The target was a glycosyl/glycerophosphate transferase from Microbacteriaceae, possibly a single domain of it, and the binder was a 112-residue nanobody.

Target sequence: MLELGYPRDDRLADAVAGGERIGVAVATAKSALGLSPERRVPAYVPTWRAEGQPVNTINVHELAERLGDEWTVVVRGHTRSGGVSHGMDPRVCDATAHPDVNDVILAADLLVTDYSSVMFDAAVARAPMLFYVPDFDTYRERERGFTFDFAALAPGPCVTTGDEVVQAAHAGVSLGERYDAWCRTFVPHDEGHAARRVVDALVERGAL

Starting nanobody sequence: EVQLVESGGGLVQAGGSLRLSCVASGITISTRLMAWYRQPPGNERDWVATIILGSTDSADSVKGRFTVSRDNAKNTLYLQMNSLEPEDTATYYCWDNLFDIWGQGTLVTVSS

Here is the predicted structure of the unmutated complex.
């Protein structure tokens, strides 16, 4: 019931019409997170890499500072704070314990992640995606073929620095042919074999 | 404005070598995900090689013969092509992952 094509994804699918996200659905999701509908939202949903290794995550407070006043960084998962509590920065919304991940996905004007299964749900919701992979060299040594296969097929840009994340957010990430091709191959109306194989190969041991 | 400009293509006999260059302006390429693609006459565009950070990979059809590299001081991406075969005849394109920007391409013709 909680997998690809399940009832949970029906809310995400219902938020899309004609290949575009429905504005009231996005606004409702932002409101569920305590945000006004005009806030520009990068949603950062990182995952684990190697067992026992904290990932090299974005400093969400530094990101929020560099994005500017109209942005609120929504974060769900393990992040780096630089010694600042998430509750101390009004431009950062900690949604790690928020009960419905679909609110985070729908609120995202840009979903920032790294090898996470959330990308499949984001694709149902037609959310623009960015993959933050500052540890690509380290990850490649353990899972070489899969990492390059992902980079070649990914539904959004792969970036290695916080500067690139800021640049992508300010420029906007367009949904294009790579996004559509990825969706045709891996998203819910597939029998699931290729998608499961890709997910298993890209993410190991509790990272996804 | 971000621009990518390829050069170094031309006519070469089978077994020969060429080095393609892609000069970038408007971005700094030092750690970025960038790639080379090629489009053989009358065919679709094919992936050739990718570089990100210090890591590279290439298509099986060119592995061991083609090497992607970059010179950060010159803001230039390279494709060293050795042991060229007639099947390598194509227009070669430089691509920037982040902005999804392509150069105009450089033609490589490999004669037997």
């Amino acid at each position: 019931m909680l997998e690809l094509g399940y009832p949970r994804d029906d809310r995400l699918a219902d938020a899309v019409a004609g290949g575009e996200r429905i504005g009231v659905a996005v606004a409702t999701a932002k409101s569920a997170l305590g945000l006004s509908p005009e806030r520009r939202v990068p949603a950062y949903v990182p995952t684990w890499r190697a067992e026992g290794q904290p990932v090299n995550t974005i400093n969400v407070h530094e990101l929020a500072e560099r994005l500017g006043d109209e942005w609120t960084v929504v974060v769900r998962g393990h992040t780096r704070s630089g010694g600042v509590s998430h509750g101390m920065d009004p431009r950062v919304c900690d949604a790690t314990a928020h009960p419905d991940v679909n609110d985070v996905i729908l609120a995202a004007d840009l979903l920032v992640t790294d090898y996470s299964s959330v990308m499949f749900d984001a694709a149902v919701a037609r959310a623009p995606m960015l993959f933050y992979v500052p540890d690509f060299d380290t990850y490649r040594e353990r899972e070489r073929g899969f990492t390059f296969d992902f980079a070649a097929l990914a539904p959004g840009p792969c970036v290695t620095t916080g500067d690139e994340v800021v640049q992508a957010a300010h420029a906007g990430v367009s949904l294009g042919e790579r996004y559509d091709a990825w969706c045709r191959t891996f998203v819910p109306h597939d029998e699931g074999h290729a998608a499961r194989r890709v997910v298993d190969a890209l993410v190991e041991r509790g990272a996804l | 404005e971000v621009q990518l400009v390829e050069s170094g293509g031309g006519l070469v006999q089978a077994g020969g070598s060429l080095r393609l260059s892609c000069v970038a302006s408007g971005i700094t390429i030092s750690t970025r995900l960038m790639a080379w693609y090629r489009q053989p006459p009358g065919n679709e565009r094919d992936w050739v090689a990718t570089i990100i950070l210090g890591s590279t990979d290439s298509a099986d059809s060119v592995k061991g013969r083609f090497t992607v590299s970059r010179d950060n001081a010159k803001n230039t991406l390279y494709l060293q092509m050795n042991s060229l075969e007639p099947e390598d005849t194509a227009t070669y394109y430089c691509w920037d992952n982040l902005f999804d920007i392509w150069g105009q391409g450089t033609l490589v013709t490999v004669s037997s």

The site comprised loops and helices between target residues 133 and 178. Initially, the nanobody's CDR2 lay against target Phe136, Asp137, Arg140 and Phe148, CDR1 touched Cys158 and Thr160, and CDR3 covered Pro157, Val159 and the helix carrying Glu164 and Ala168. Numbering is sequential along each chain rather than by an antibody scheme, and every residue numbered above 112 is the target's. All structures and binding effects were predicted, not measured. Each design was compared with the parent, the best design up to that point.

With alanine in place of Ile52 in CDR2, the predicted interaction lost strength against the parent. Isoleucine had packed against target Phe136, Phe148 and Thr160, whereas alanine only grazed Phe136, and neighboring Leu53 lost two of its partners. A methyl group was probably too small to fill this largely nonpolar space.

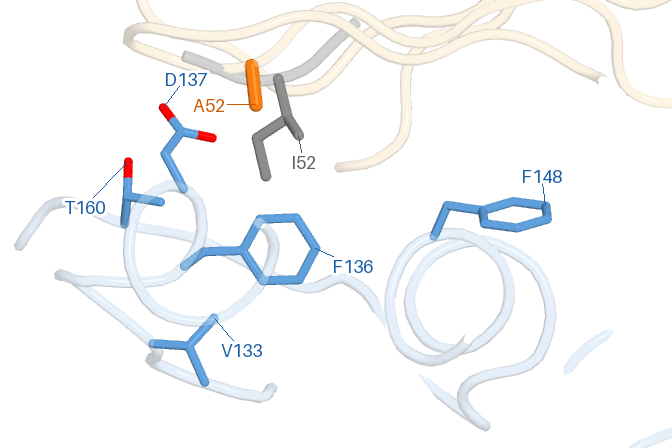
Alanine in place of Ile52 near target Phe136, Phe148 and Thr160, with the old side chain gray, the new one orange and target residues blue. The close-ups each come from a single predicted structure, whose polar contacts are dashed; the text follows the consensus of the predictions, so the two can differ.

Proline in place of Asp57 in CDR2 brought a decrease in predicted binding. Aspartate had rested on target Phe148, while proline merely brushed Arg140. Ile52 also left Phe148, and Ser55 lost its hydrogen bond to Asp137, suggesting that the rigid ring disturbed the loop.

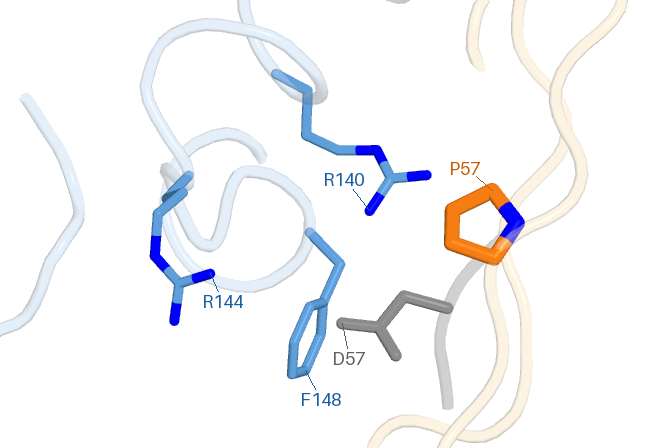
Proline in place of Asp57, with target Arg140, Arg144 and Phe148.

For predicted binding, lysine in place of Arg32 in CDR1 was about neutral. Arginine had made only glancing contact with target Glu164 and Gln167. Lysine formed a salt bridge with Glu164, but this brought no evident advantage, and arginine was retained.

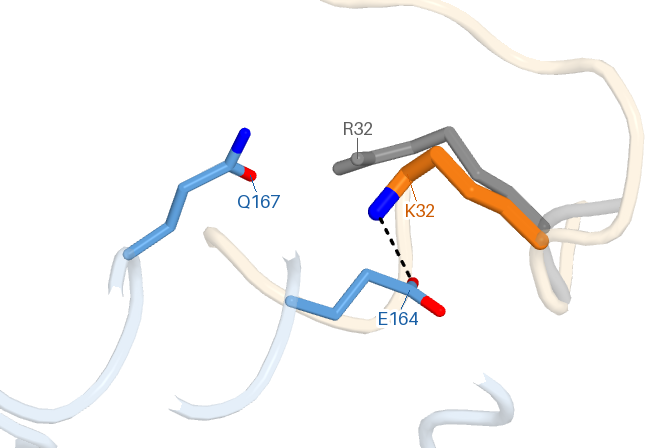
Lysine in place of Arg32, with target Glu164 and Gln167.

Phenylalanine in place of Ile52, together with leucine in place of Trp95 in CDR3, was computed to be strongly negative for binding. The variant could not be placed reliably on the target. An aromatic ring may have crowded the space beside target Phe136, or tryptophan, though scarcely touching Arg178, may have supported CDR3. The two effects could not be separated.

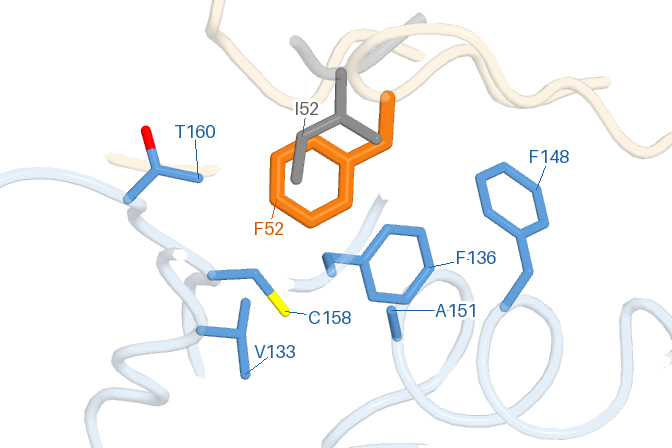
Phenylalanine in place of Ile52, with target Phe136, Phe148, Cys158 and Thr160.

Valine in place of Thr50 in CDR2 weakened the modeled interaction. Both side chains packed against target Phe148, so the contacts did not explain the loss. The two are similar in shape, and threonine's hydroxyl may have suited the surroundings better than a methyl group.

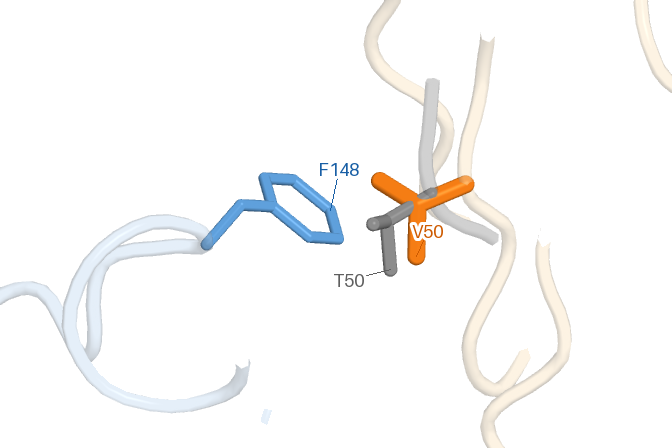
Valine in place of Thr50, with target Phe148.

Predicted binding increased with isoleucine in place of Thr28 in CDR1, and this design became the parent. Neither residue touched the target consistently, so any benefit was presumably indirect, perhaps through the shape of the loop.

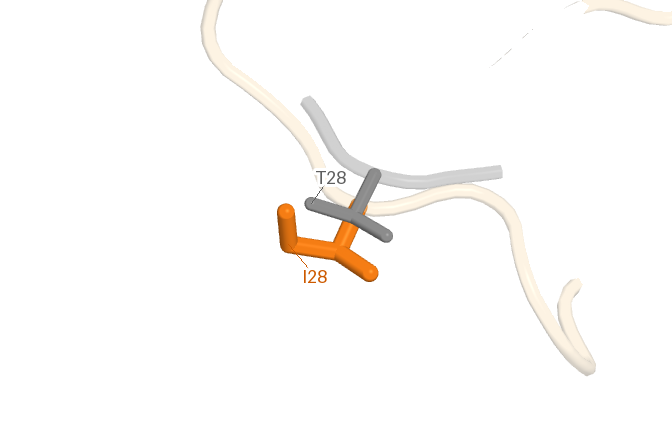
Isoleucine in place of Thr28, with no target residue close enough to be drawn.

Glutamine in place of Asn97 in CDR3 was predicted to be highly detrimental. Asparagine had packed on target Pro157 and hydrogen-bonded to the Cys158 backbone. Glutamine kept both contacts and added a bond to the Ala151 backbone, so the contacts alone did not account for the result. Its extra methylene may have strained a close fit.

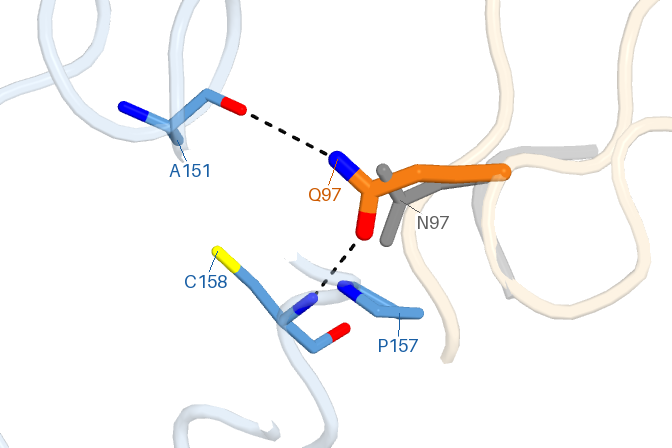
Glutamine in place of Asn97, with target Ala151, Pro157 and Cys158.

Valine in place of Arg32 and glycine in place of Ile52 gave a computed outcome far below the parent's, with no dependable binding geometry. In this parent, Arg32 formed a salt bridge with target Glu164, and Ile52 packed against Phe136, Phe148 and Thr160. The swaps removed both the charge and the nonpolar bulk, and either loss could have been responsible.

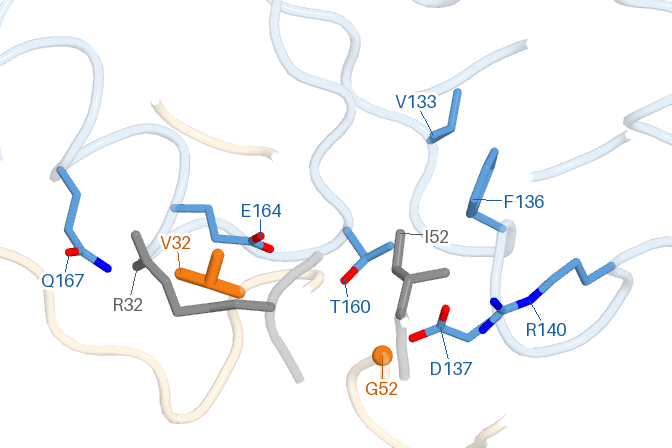
Valine in place of Arg32 and glycine in place of Ile52, with target Phe136, Thr160 and Glu164.

With asparagine in place of Leu53 in CDR2 and phenylalanine in place of Leu98 in CDR3, the modeled interaction lost strength. Leu53 had packed on target Phe136, Asp137 and Thr160, but the polar asparagine found no lasting partner. Phenylalanine kept Val159, Glu164 and Ala168 while trading Pro157 for Gln167. The Arg32 salt bridge also disappeared, and neither swap could be singled out.

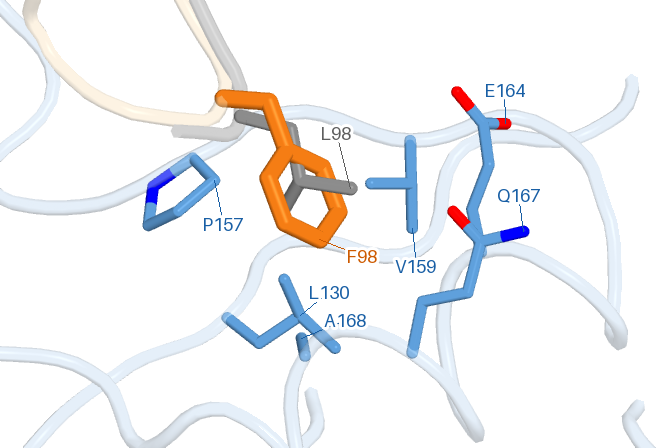
Phenylalanine in place of Leu98, with target Pro157, Val159, Glu164, Gln167 and Ala168.

Arginine in place of Thr50, combined with leucine in place of Ile52, produced an increase in predicted binding, and both were carried forward. Where threonine had touched target Phe148, arginine formed a salt bridge with Asp149 and packed on Ala151, although it lay near the like charge of Arg140. Leucine kept Phe136 and exchanged Phe148 and Thr160 for Val133 and Cys158. In CDR1, Ser30 gained a hydrogen bond to Glu164, and the Leu33 backbone paired with that of Cys158. The nanobody appeared to have settled differently, away from Phe148, through either swap or both.

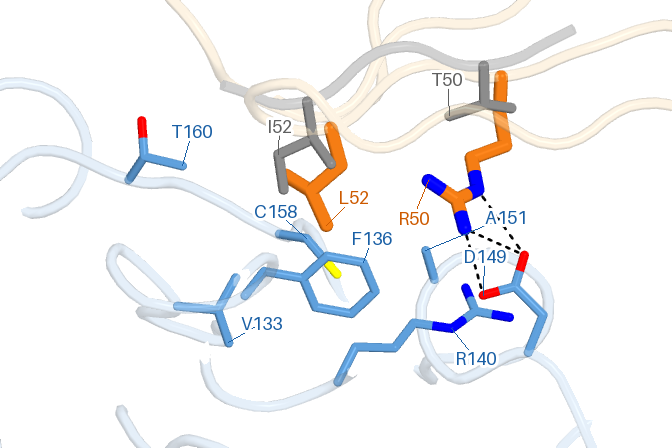
Arginine in place of Thr50 and leucine in place of Ile52, with target Val133, Phe136, Arg140, Asp149, Ala151 and Cys158.

For modeled binding, asparagine in place of Ser55 in CDR2 was detrimental. Both residues packed on target Phe136 and bonded to Asp137 through their backbone, leaving no local explanation. Elsewhere, Leu52 lost Val133, Ser30 lost its bond to Glu164, and Thr31 switched to backbone bonding with Thr160.

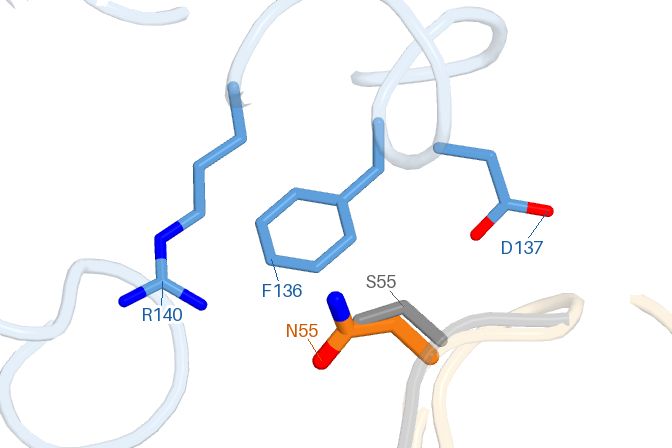
Asparagine in place of Ser55, with target Phe136, Asp137 and Arg140.

Phenylalanine in place of Ser55 was computed to leave binding roughly flat, and serine stayed. The ring preserved serine's contacts and added packing on target Arg140 and Ala151, while Ser30 again lost its bond to Glu164. The position evidently had room for bulk, but gains and losses may have canceled.

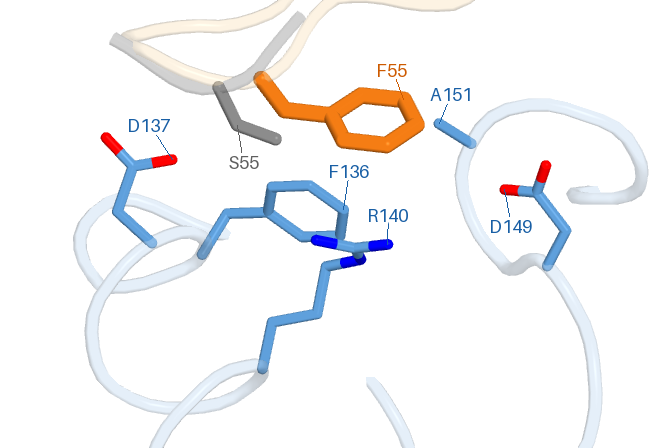
Phenylalanine in place of Ser55, with target Phe136, Asp137, Arg140 and Ala151.

With lysine in place of Gly54 in CDR2, the predicted interaction gained strength, making this design the parent. Lysine showed only the backbone hydrogen bond to target Asp137 that glycine had made. However, Ser55 regained its side-chain bond to Asp137, and Arg50 reached Ala152 and no longer lay close to Arg140. Replacing a flexible glycine may have steadied the loop, and a positive charge near Asp137 may also have helped.

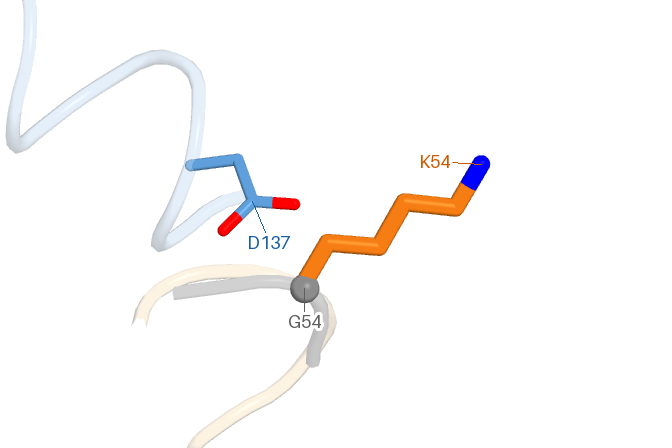
Lysine in place of Gly54, with target Asp137.

Isoleucine in place of Asp57 led to a decrease in computed binding. Aspartate had sat near the like charge of target Asp149, and isoleucine packed on that residue instead. Despite this apparent relief, Arg50 lost Ala152, and the Ser30 and Leu33 hydrogen bonds disappeared. As with proline, a nonpolar residue may have failed to support the arrangement of CDR2.

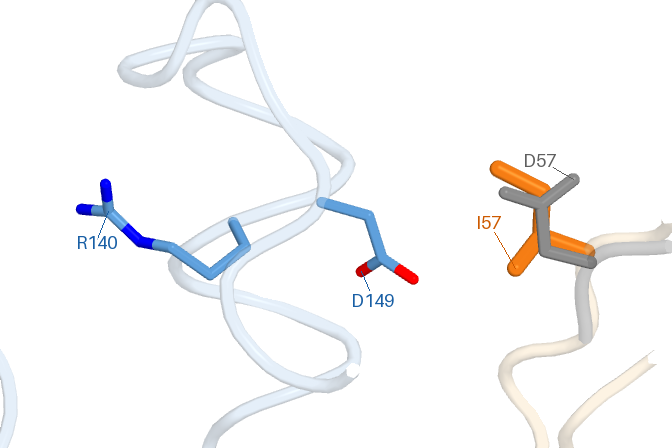
Isoleucine in place of Asp57, with target Arg140 and Asp149.

Isoleucine in place of Leu52, a return to the starting residue, was predicted to be severely detrimental. It touched target Phe136 and Thr160 but gave up leucine's contacts with Val133 and Cys158. Arg50 lost Ala151, and the Ser30 and Leu33 bonds were absent. This swap isolated the importance of leucine in a parent carrying Arg50, probably because branching farther from the backbone fitted the pocket better.

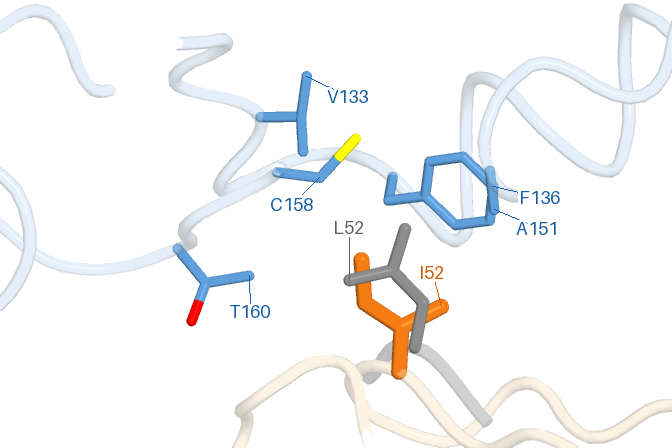
Isoleucine in place of Leu52, with target Val133, Phe136, Cys158 and Thr160.

Computed against the parent, phenylalanine in place of Leu98, this time alone, was strongly negative for binding. The ring kept target Val159 and Ala168 and reached Gln167, but lost leucine's packing on Pro157 and Glu164. Ser30 and Leu33 also lost their hydrogen bonds, suggesting that the larger side chain displaced nearby CDR1.

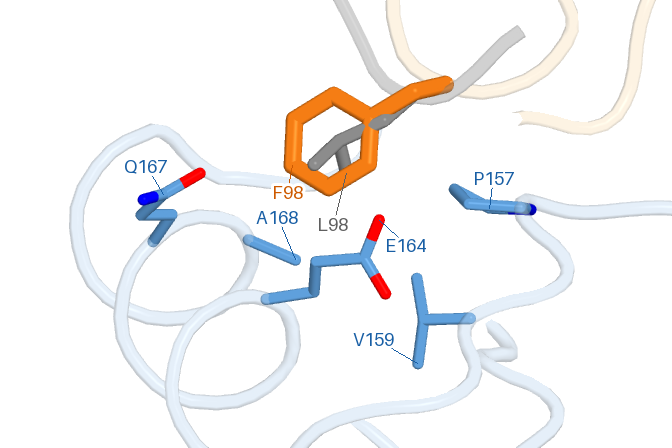
Phenylalanine in place of Leu98, with target Pro157, Val159, Glu164, Gln167 and Ala168.

With tryptophan in place of Thr56 in CDR2, the interaction was predicted to lose strength. Threonine's backbone had hydrogen-bonded to target Arg140, which tryptophan hardly touched, and the Ser30 and Leu33 bonds were lost too. The bulky ring may have shifted the loop without finding a surface to pack on.

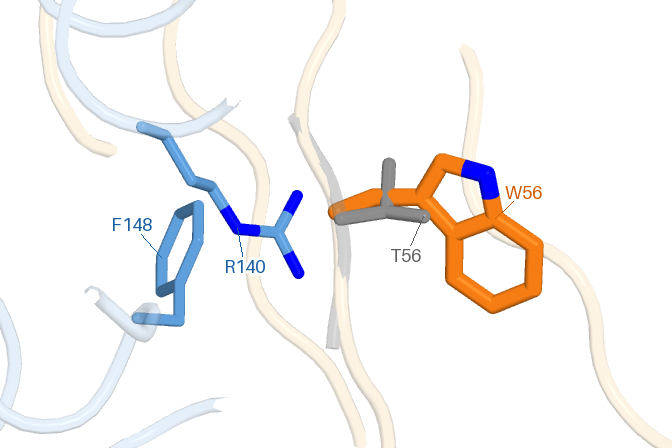
Tryptophan in place of Thr56, with target Arg140 and Phe148.

Aspartate in place of Leu98 caused a large decrease in predicted binding, and no reliable complex emerged. Leucine had occupied a mostly nonpolar patch formed by target Pro157, Val159, Glu164 and Ala168. A carboxylate there would probably have been partly buried and repelled by Glu164.

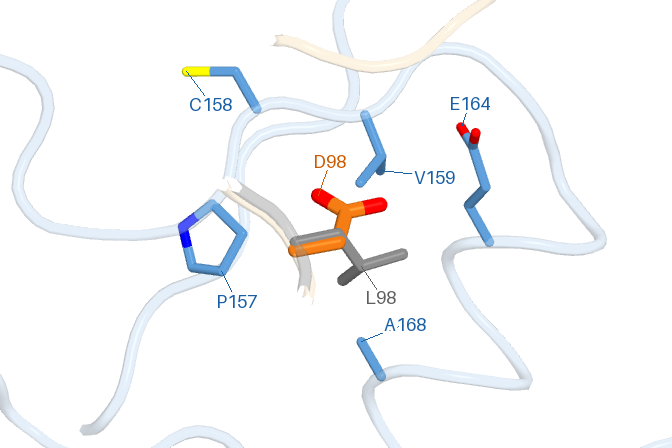
Aspartate in place of Leu98, laid onto the parent's pose, with target Pro157, Val159, Glu164 and Ala168.

The best design overall carried Ile28, Arg50, Leu52 and Lys54. It was predicted to bind far better than the starting nanobody, and its interface was modeled with confidence.

Final nanobody sequence: EVQLVESGGGLVQAGGSLRLSCVASGIIISTRLMAWYRQPPGNERDWVARILLKSTDSADSVKGRFTVSRDNAKNTLYLQMNSLEPEDTATYYCWDNLFDIWGQGTLVTVSS

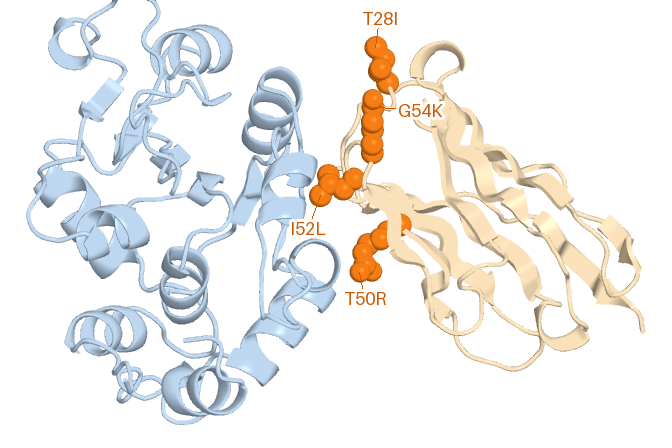
The final complex, with the target pale blue, the nanobody pale orange and the side chains that differ from the start as orange spheres.

The predictions favored two leucine anchors on the nanobody: Leu52 against target Val133, Phe136 and Cys158, and Leu98 against Pro157, Val159, Glu164 and Ala168. Leu53 extended the packing on Phe136. Around these, they favored Asn97 bonded to the Cys158 backbone, Arg50 paired with Asp149 (introduced only alongside Leu52), and a basic residue at position 32 facing Glu164. Lys54, Ser55 and Thr56 held Asp137 and Arg140 largely through backbone hydrogen bonds, while Ser30, Thr31 and Leu33 bonded to Glu164, Thr160 and Cys158, respectively. Ile28 was preferred without steady target contact.

The predictions argued against shrinking position 52 or restoring isoleucine there, an aromatic or acidic residue at 98, and a longer amide at 97. They also disfavored valine at 50, asparagine at 55, tryptophan at 56, and proline or isoleucine at 57. An added contact or a removed charge clash did not by itself improve predicted binding, particularly when the CDR1 hydrogen bonds were lost in exchange.